# Reading a minibinder interface on 4-oxalocrotonate tautomerase

A histidine near the tail of the target, a bacterial 4-oxalocrotonate tautomerase, offered its ring to a 90-residue helical minibinder. The site stretched from the helix carrying that ring to an acidic, threonine-rich loop. All structures and outcomes here were computed, and no experiment has tested them.

Target sequence: MPHIVVHLSGQPDAALTRKTVDTVAELTQSVLGKQLPVIAVTVQYIAADAWFIGGQSLAALGKSAFHLDISITDETNTKAEKARYLREVHAAMARLRPDLHEVSYIHVIDARGAAYGYGGKTQEYRHQQAGV

Starting binder: VEEFFANLSPEYRRAVVEIGRRAKEEHPGDIYAFRRAFFAAIKDFFSRNDSPEARAAKAILDAIRGPDDDNFILVLRGLSRTFFGKYYLN

This is the structural model for those sequences.
Amino acid sequence: MPHIVVHLSGQPDAALTRKTVDTVAELTQSVLGKQLPVIAVTVQYIAADAWFIGGQSLAALGKSAFHLDISITDETNTKAEKARYLREVHAAMARLRPDLHEVSYIHVIDARGAAYGYGGKTQEYRHQQAGV
Amino acid sequence: VEEFFANLSPEYRRAVVEIGRRAKEEHPGDIYAFRRAFFAAIKDFFSRNDSPEARAAKAILDAIRGPDDDNFILVLRGLSRTFFGKYYLN
Repeated sequence: MPHIVVHLSGQPDAALTRKTVDTVAELTQSVLGKQLPVIAVTVQYIAADAWFIGGQSLAALGKSAFHLDISITDETNTKAEKARYLREVHAAMARLRPDLHEVSYIHVIDARGAAYGYGGKTQEYRHQQAGV
Repeated sequence: VEEFFANLSPEYRRAVVEIGRRAKEEHPGDIYAFRRAFFAAIKDFFSRNDSPEARAAKAILDAIRGPDDDNFILVLRGLSRTFFGKYYLN
């Protein structure tokens, strides 16, 4: 059920996009226990001279950055899993981009089951359809 | 916690399944009302049983302060491994 939006600094780079998507999808499976067929990832690039940290552009700093928003159904992952996800995603992105700025944000968004879903159905609806 | 509830004895497993079925009938389409009713009912069930397994279950359940407690999710996940639908895993 994860909906993931990734912003990467710099110019579009198909190889980096592929590696980022593969890395994020793998960690979303291994750390958060989500199922690959419903993991949706989008990647957008923001020019290094349009991304500012501490009042300086990434271009001026000579750094890269990312921002990742992941939406998950509320009450499906522990705080420990979320903390591990933040840690492991940041570490993996730092390996992909050794010039990664420390101030790259990950936001795990707990979505209310009645207000979140895919395929035209809420997660609350899918809960009702599941067996006991 | 998770492993404990994934491996409930058959007698307790059957009781928990029936409690879950009734809670879902009473709270159709409301996952949060279902979860509250379900947790209250299994806590009550284990409190009425005098076995080492029931006492261990009760101790775990009594310590859960709410959905922000990681054990709240670990109980649901353990139960979902063996007889609930997979929605608690995703």

At the outset, the binder's Ile31 and Phe34 lay against that histidine, His127. Binder residues Tyr32, Arg35, Asp70, Ile73 and Arg77 gathered around the target's loop from Asp74 to Thr78. Each candidate carried mutations in the binder and was compared with the parent, meaning the best design up to then.

## 1. Positions 34 and 73

Phenylalanine 34 to glutamine, with isoleucine 73 to glutamate, made a far poorer predicted binder. No reliable pose emerged. Phe34 had rested on the target's His127, and Ile73 along its loop from Glu75 to Thr78. Both mutations removed hydrophobic surface, and Glu73 may also have been repelled by the target's Glu75.

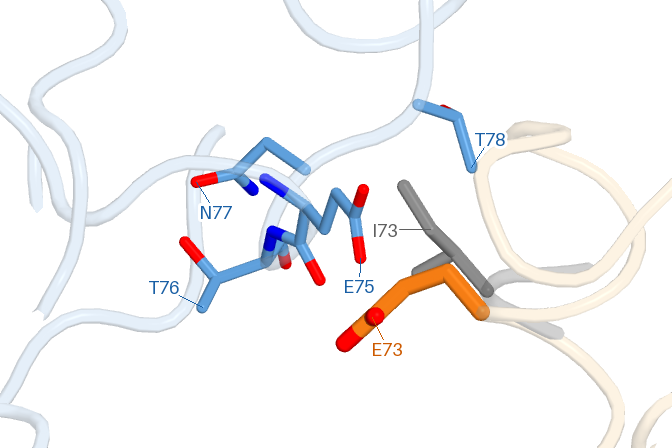
Isoleucine 73 to glutamate, overlaid on the parent's pose beside target Glu75 to Thr78, with the old side chain gray, the new one orange and target residues blue. Here and below, any dashes link polar atoms that lie close in one sampled model; the description keeps to bonds found in a majority of the models.

## 2. Positions 31 and 76

With isoleucine 31 to methionine and leucine 76 to glutamine, computed binding went up. Met31 kept isoleucine's packing against the target's Glu124 and His127 and its backbone hydrogen bond to Glu124. Position 76 made no lasting contact either way. The binder's Arg36 gained a salt bridge to target Glu75. Flexible methionine may have fitted more comfortably, but neither mutation was isolated. Both were carried forward.

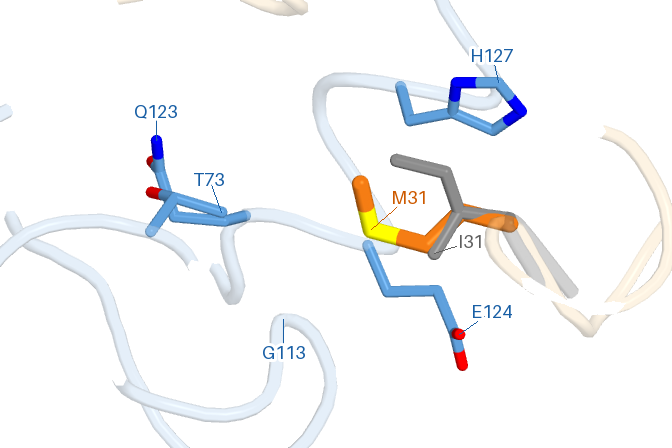
Isoleucine 31 to methionine, with target Thr73, Glu124 and His127.

## 3. Position 30

Aspartate 30 to glutamate was predicted to bind better. Asp30, in a binder loop, had held its negative charge close to the target's Glu124. Glu30 only grazed that residue and Gln128. The longer side chain probably let the same charge swing away, easing repulsion. This candidate became the parent.

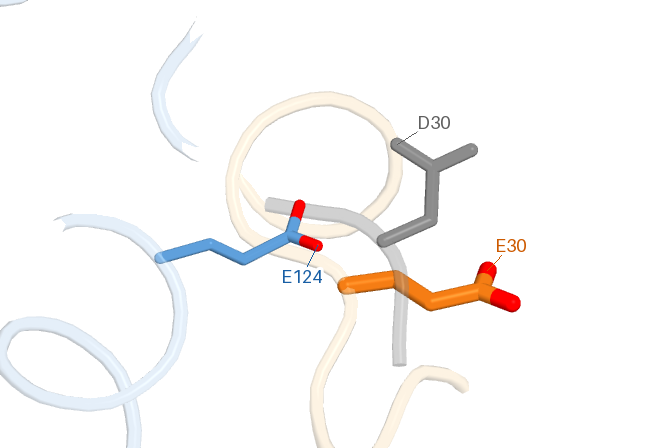
Aspartate 30 to glutamate, beside target Glu124.

## 4. Positions 34 and 36

Combining phenylalanine 34 to methionine with arginine 36 to histidine sent computed binding sharply down. Position 34 touched the target only lightly before and after. His36, shorter and mostly neutral, lost arginine's salt bridge to target Glu75, and the binder's Tyr32 and Arg35 lost backbone partners nearby. The missing charge was a plausible cause, though Met34 could have contributed.

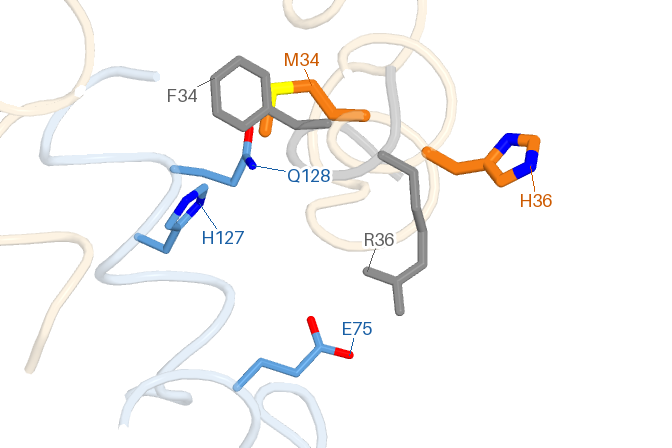
Phenylalanine 34 to methionine and arginine 36 to histidine, with target Glu75, His127 and Gln128.

## 5. Positions 32 and 74

Tyrosine 32 to leucine, paired with leucine 74 to isoleucine, was predicted to bind much worse. Tyr32 had packed against the target's Asp74, Glu75 and Gly113 while hydrogen bonding to the backbones of Asp74 and Gly113. Leu32, with neither ring nor hydroxyl, merely brushed Glu75. Ile74 kept the contact with target Thr78, so suspicion fell mainly on position 32.

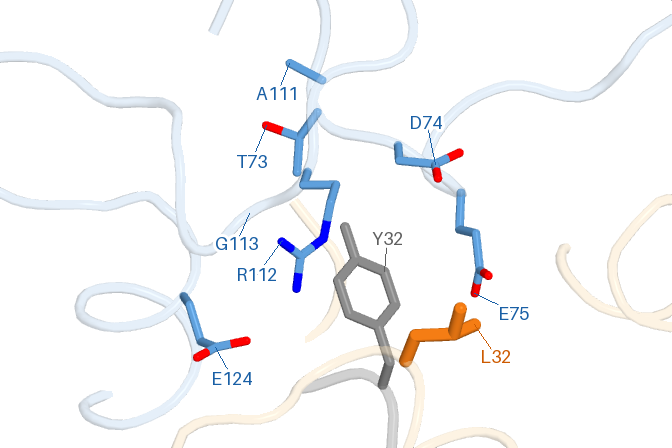
Tyrosine 32 to leucine, among target Asp74, Glu75, Arg112 and Gly113.

## 6. Position 32

Computed binding dropped steeply with tyrosine 32 to arginine alone. Arg32 formed a salt bridge with the target's Asp74, but gave up tyrosine's backbone hydrogen bonds and pressed against the target's positively charged Arg112. The new ion pair apparently could not repay the lost fit and added repulsion.

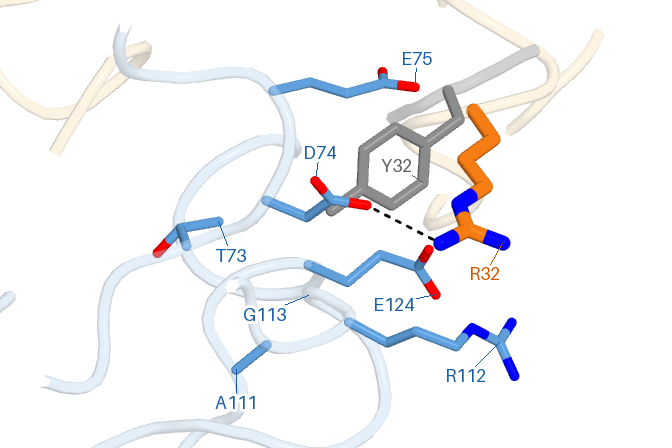
Tyrosine 32 to arginine, with target Asp74, Arg112 and Gly113.

## 7. Positions 70 and 73

A much poorer predicted binder came from aspartate 70 to threonine plus isoleucine 73 to leucine. The complex could not be placed with confidence. Asp70 had hydrogen bonded to the backbones of target Lys79 and Ala80, at the start of a helix, where exposed amide groups welcome a negative charge. Neutral threonine probably served poorly there, although Leu73 might also have disturbed the packing on target Glu75 and Thr78.

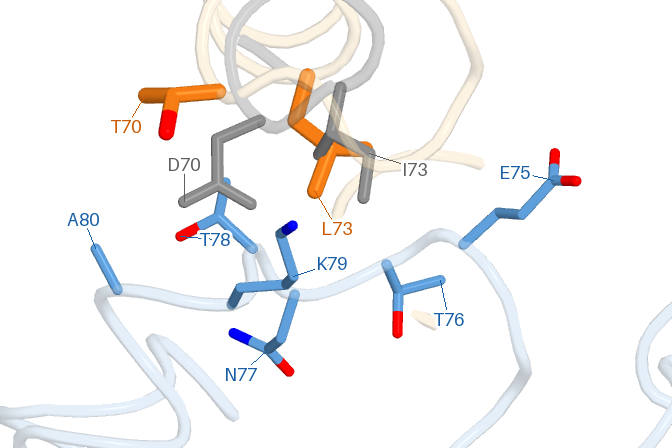
Aspartate 70 to threonine and isoleucine 73 to leucine, along target Glu75 to Ala80.

## 8. Positions 30 and 31

Glutamate 30 to aspartate and methionine 31 to isoleucine restored the starting residues, and computed binding went far down. Asp30 again crowded the like charge of target Glu124. Ile31 lacked the contact with target Thr73 that Met31 made in this parent, and the binder's Tyr32 lost its hold on target Asp74. The result agreed with candidate 3 without separating out methionine's share.

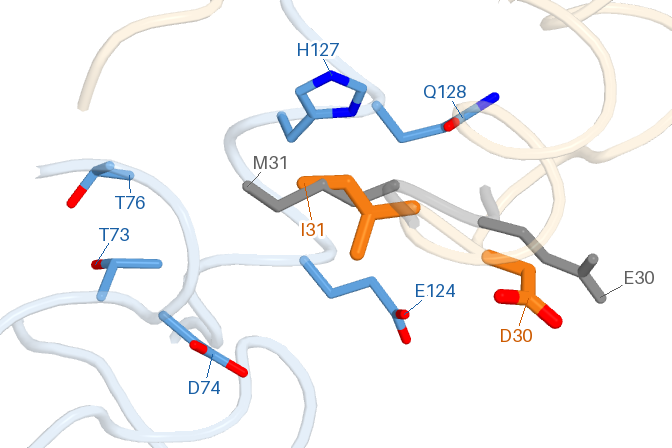
Glutamate 30 to aspartate and methionine 31 to isoleucine, near target Thr73, Glu124 and His127.

## 9. Position 70

Aspartate 70 to alanine was predicted to bind far worse. Ala70 still touched the target's Thr78 but could not hydrogen bond to Lys79 or Ala80. New packing by the binder's Pro67 and Phe72 on target Glu75 did not compensate. This single mutation showed that Asp70 mattered, most likely by capping the target helix.

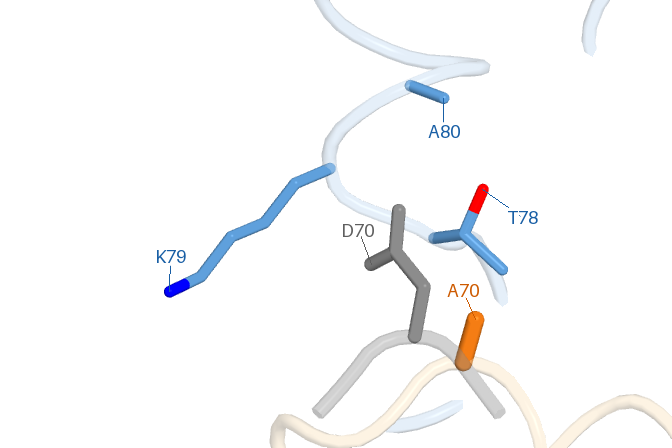
Aspartate 70 to alanine, beside target Thr78, Lys79 and Ala80.

## 10. Positions 35 and 70

When arginine 35 to tyrosine accompanied aspartate 70 to leucine, computed binding fell heavily. No trustworthy pose remained. Arg35 had hydrogen bonded to the backbone of target Glu75, and leucine had no polar group to replace Asp70 at the target helix. Given candidate 9, losing the aspartate may have been enough.

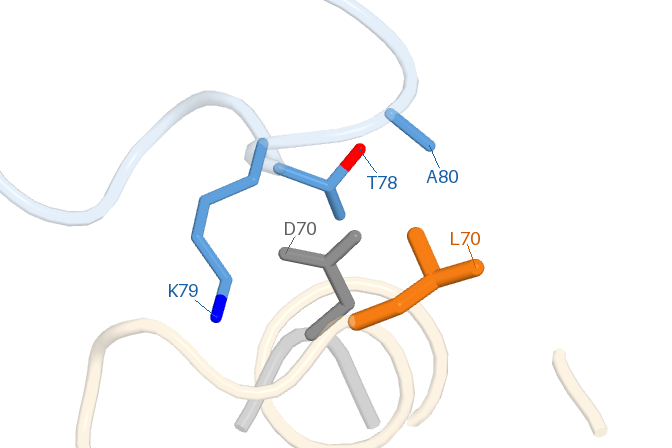
Aspartate 70 to leucine, overlaid on the parent's pose near target Thr78, Lys79 and Ala80.

## 11. Position 32

Tyrosine 32 to histidine gave a poorer predicted binder. His32 packed on the target's Asp74, Glu75 and Arg112 and hydrogen bonded to Arg112, but missed the backbones of Asp74 and Gly113. The setback was milder than with arginine or the leucine-bearing pair, suggesting that a ring suited this spot and that tyrosine's reach and hydroxyl completed the fit.

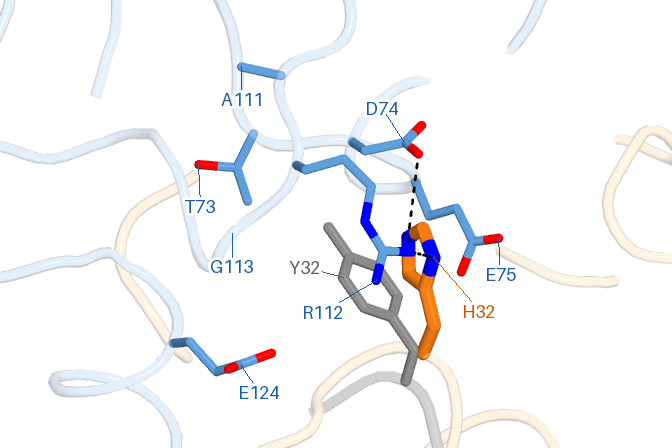
Tyrosine 32 to histidine, among target Asp74, Glu75, Arg112 and Gly113.

## 12. Positions 28, 80 and 89

Proline 28 to arginine, serine 80 to glutamate and leucine 89 to proline together raised computed binding. Position 28 still only skimmed the target's Gln128. Glu80 hydrogen bonded to target His127, where the shorter serine had made no stable contact. Pro89 lay on target Ala130 instead of His127, while the binder's Phe84 picked up packing on His127. A carboxylate is a good partner for histidine, but credit could not be divided. All three mutations were kept.

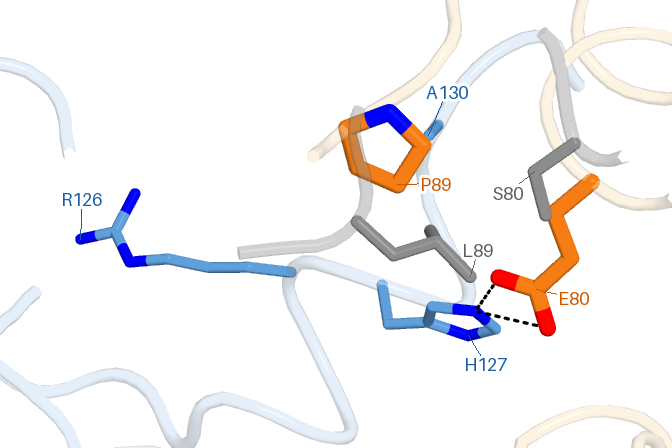
Serine 80 to glutamate and leucine 89 to proline, with target Arg126, His127 and Ala130.

## 13. Positions 31 and 84

The candidate with methionine 31 to phenylalanine and phenylalanine 84 to leucine was predicted to bind worse. Phe31 preserved methionine's contacts. Leu84, however, lost the ring's packing on target His127 and Ala130 and only grazed Gly131 and Val132. The binder's Glu80 also lost its hydrogen bond. Weaker support around target His127 seemed the likelier explanation, though Phe31 was not cleared.

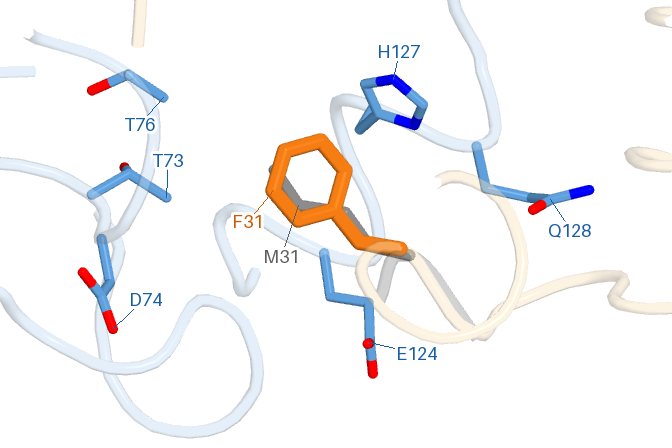
Methionine 31 to phenylalanine, near target Thr73, Glu124 and His127.

## 14. Position 29

Computed binding went down a long way with glycine 29 to alanine. Gly29's backbone had hydrogen bonded to the target's Gln128, whereas Ala29 made only glancing contact. Next door, the binder's Met31 lost packing on target Glu124 and Tyr32 on Gly113. Glycine permits backbone angles that other residues resist, so even a methyl group may have reshaped this loop.

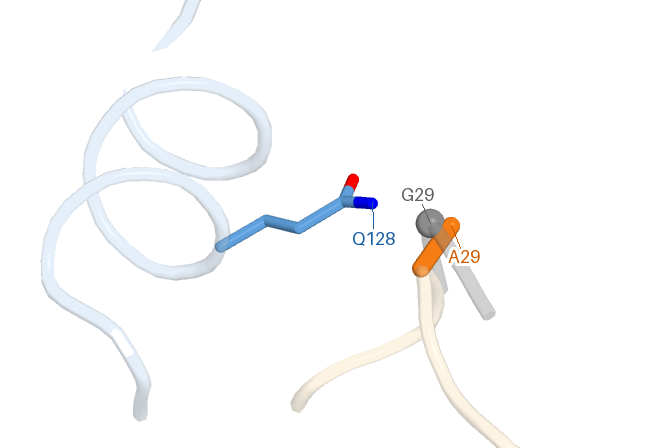
Glycine 29 to alanine, beside target Gln128.

## 15. Positions 70 and 73

Aspartate 70 to glutamine with isoleucine 73 to leucine yielded a far poorer predicted binder. Gln70 kept a hydrogen bond to the backbone of target Ala80 but let go of Lys79, as did the binder's Asp68. Leu73 still packed on target Glu75 and Thr78 and added Asn77. A longer, neutral amide was probably an incomplete helix cap, though leucine's effect remained unresolved.

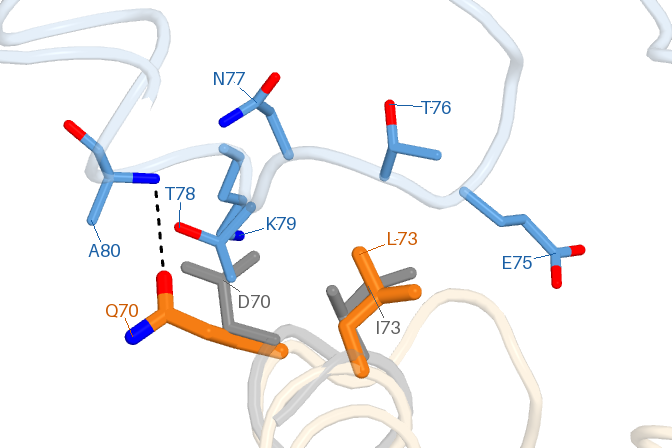
Aspartate 70 to glutamine and isoleucine 73 to leucine, along target Glu75 to Ala80.

## 16. Positions 89 and 90

Proline 89 to lysine and asparagine 90 to arginine produced a better predicted binder. Lys89 gave up proline's packing on target Ala130 and only brushed Gln35. Asn90 had hydrogen bonded to the backbone of target Gly33. Arg90 instead hydrogen bonded with target Leu32 and Lys34, packed on Gly33 and Thr76, and formed a salt bridge with Glu81. Its length and charge appeared to suit this acidic edge. Both mutations entered the parent.

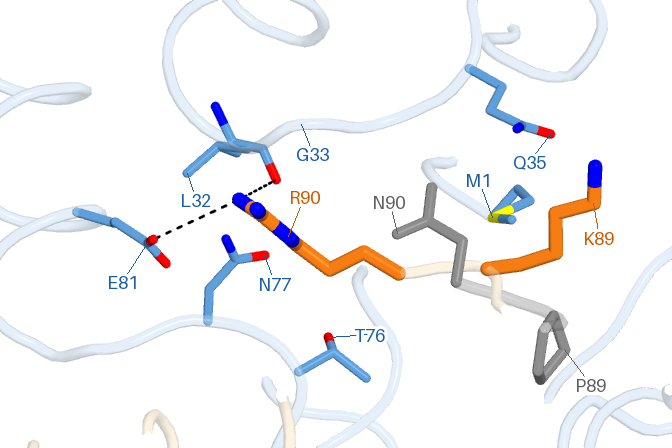
Proline 89 to lysine and asparagine 90 to arginine, with target Leu32, Gly33, Gln35, Thr76 and Glu81.

## 17. Position 90

Arginine 90 to glutamine lowered computed binding. Gln90 retained the hydrogen bonds with target Leu32 and Lys34 but lost the packing on Gly33 and Thr76 and the salt bridge to Glu81. This isolated arginine's contribution and suggested that hydrogen bonding alone did not account for it.

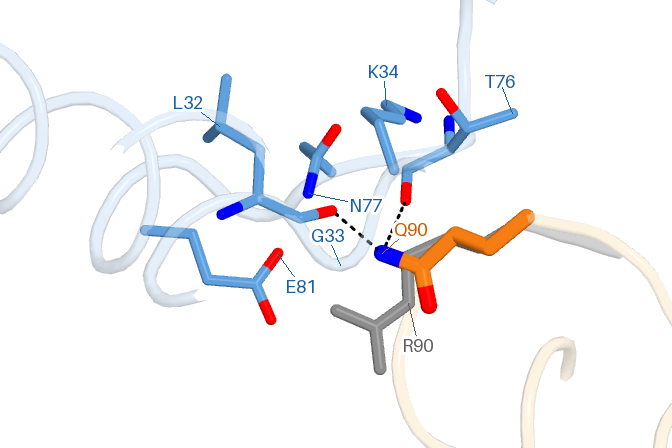
Arginine 90 to glutamine, with target Leu32, Gly33, Lys34, Thr76 and Glu81.

## What the target wanted

Candidate 16 was the best design overall, predicted to bind far better than the start, with a confidently modelled interface. It carried Arg28, Glu30, Met31, Gln76, Glu80, Lys89 and Arg90.

Final binder: VEEFFANLSPEYRRAVVEIGRRAKEEHRGEMYAFRRAFFAAIKDFFSRNDSPEARAAKAILDAIRGPDDDNFILVQRGLERTFFGKYYKR

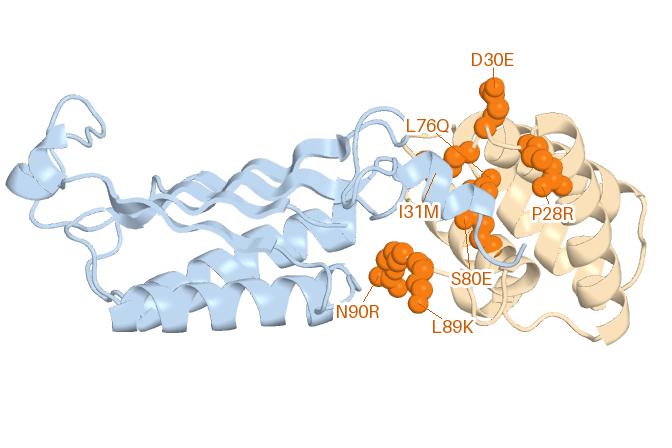
The final complex, with the target pale blue, the binder pale orange and side chains that differ from the start as orange spheres.

Single mutations gave the clearest lessons. The predictions favored binder Tyr32 against the target's Asp74 and Gly113, Asp70 at the helix beginning with target Lys79, and Gly29 beside target Gln128. They preferred glutamate to aspartate at binder position 30, and a long, positive arginine at 90 to reach target Glu81.

Combined mutations gave softer support for binder Met31, Phe34, Glu80 and Phe84 around target His127, for Arg36 opposite target Glu75, and for hydrophobic Ile73 along the target's acidic loop.

The predictions disfavored crowding like charges against target Glu124 or Arg112, adding a side chain at binder position 29, and replacing Asp70 with a neutral residue or Tyr32 with one that could not reach the target's backbone.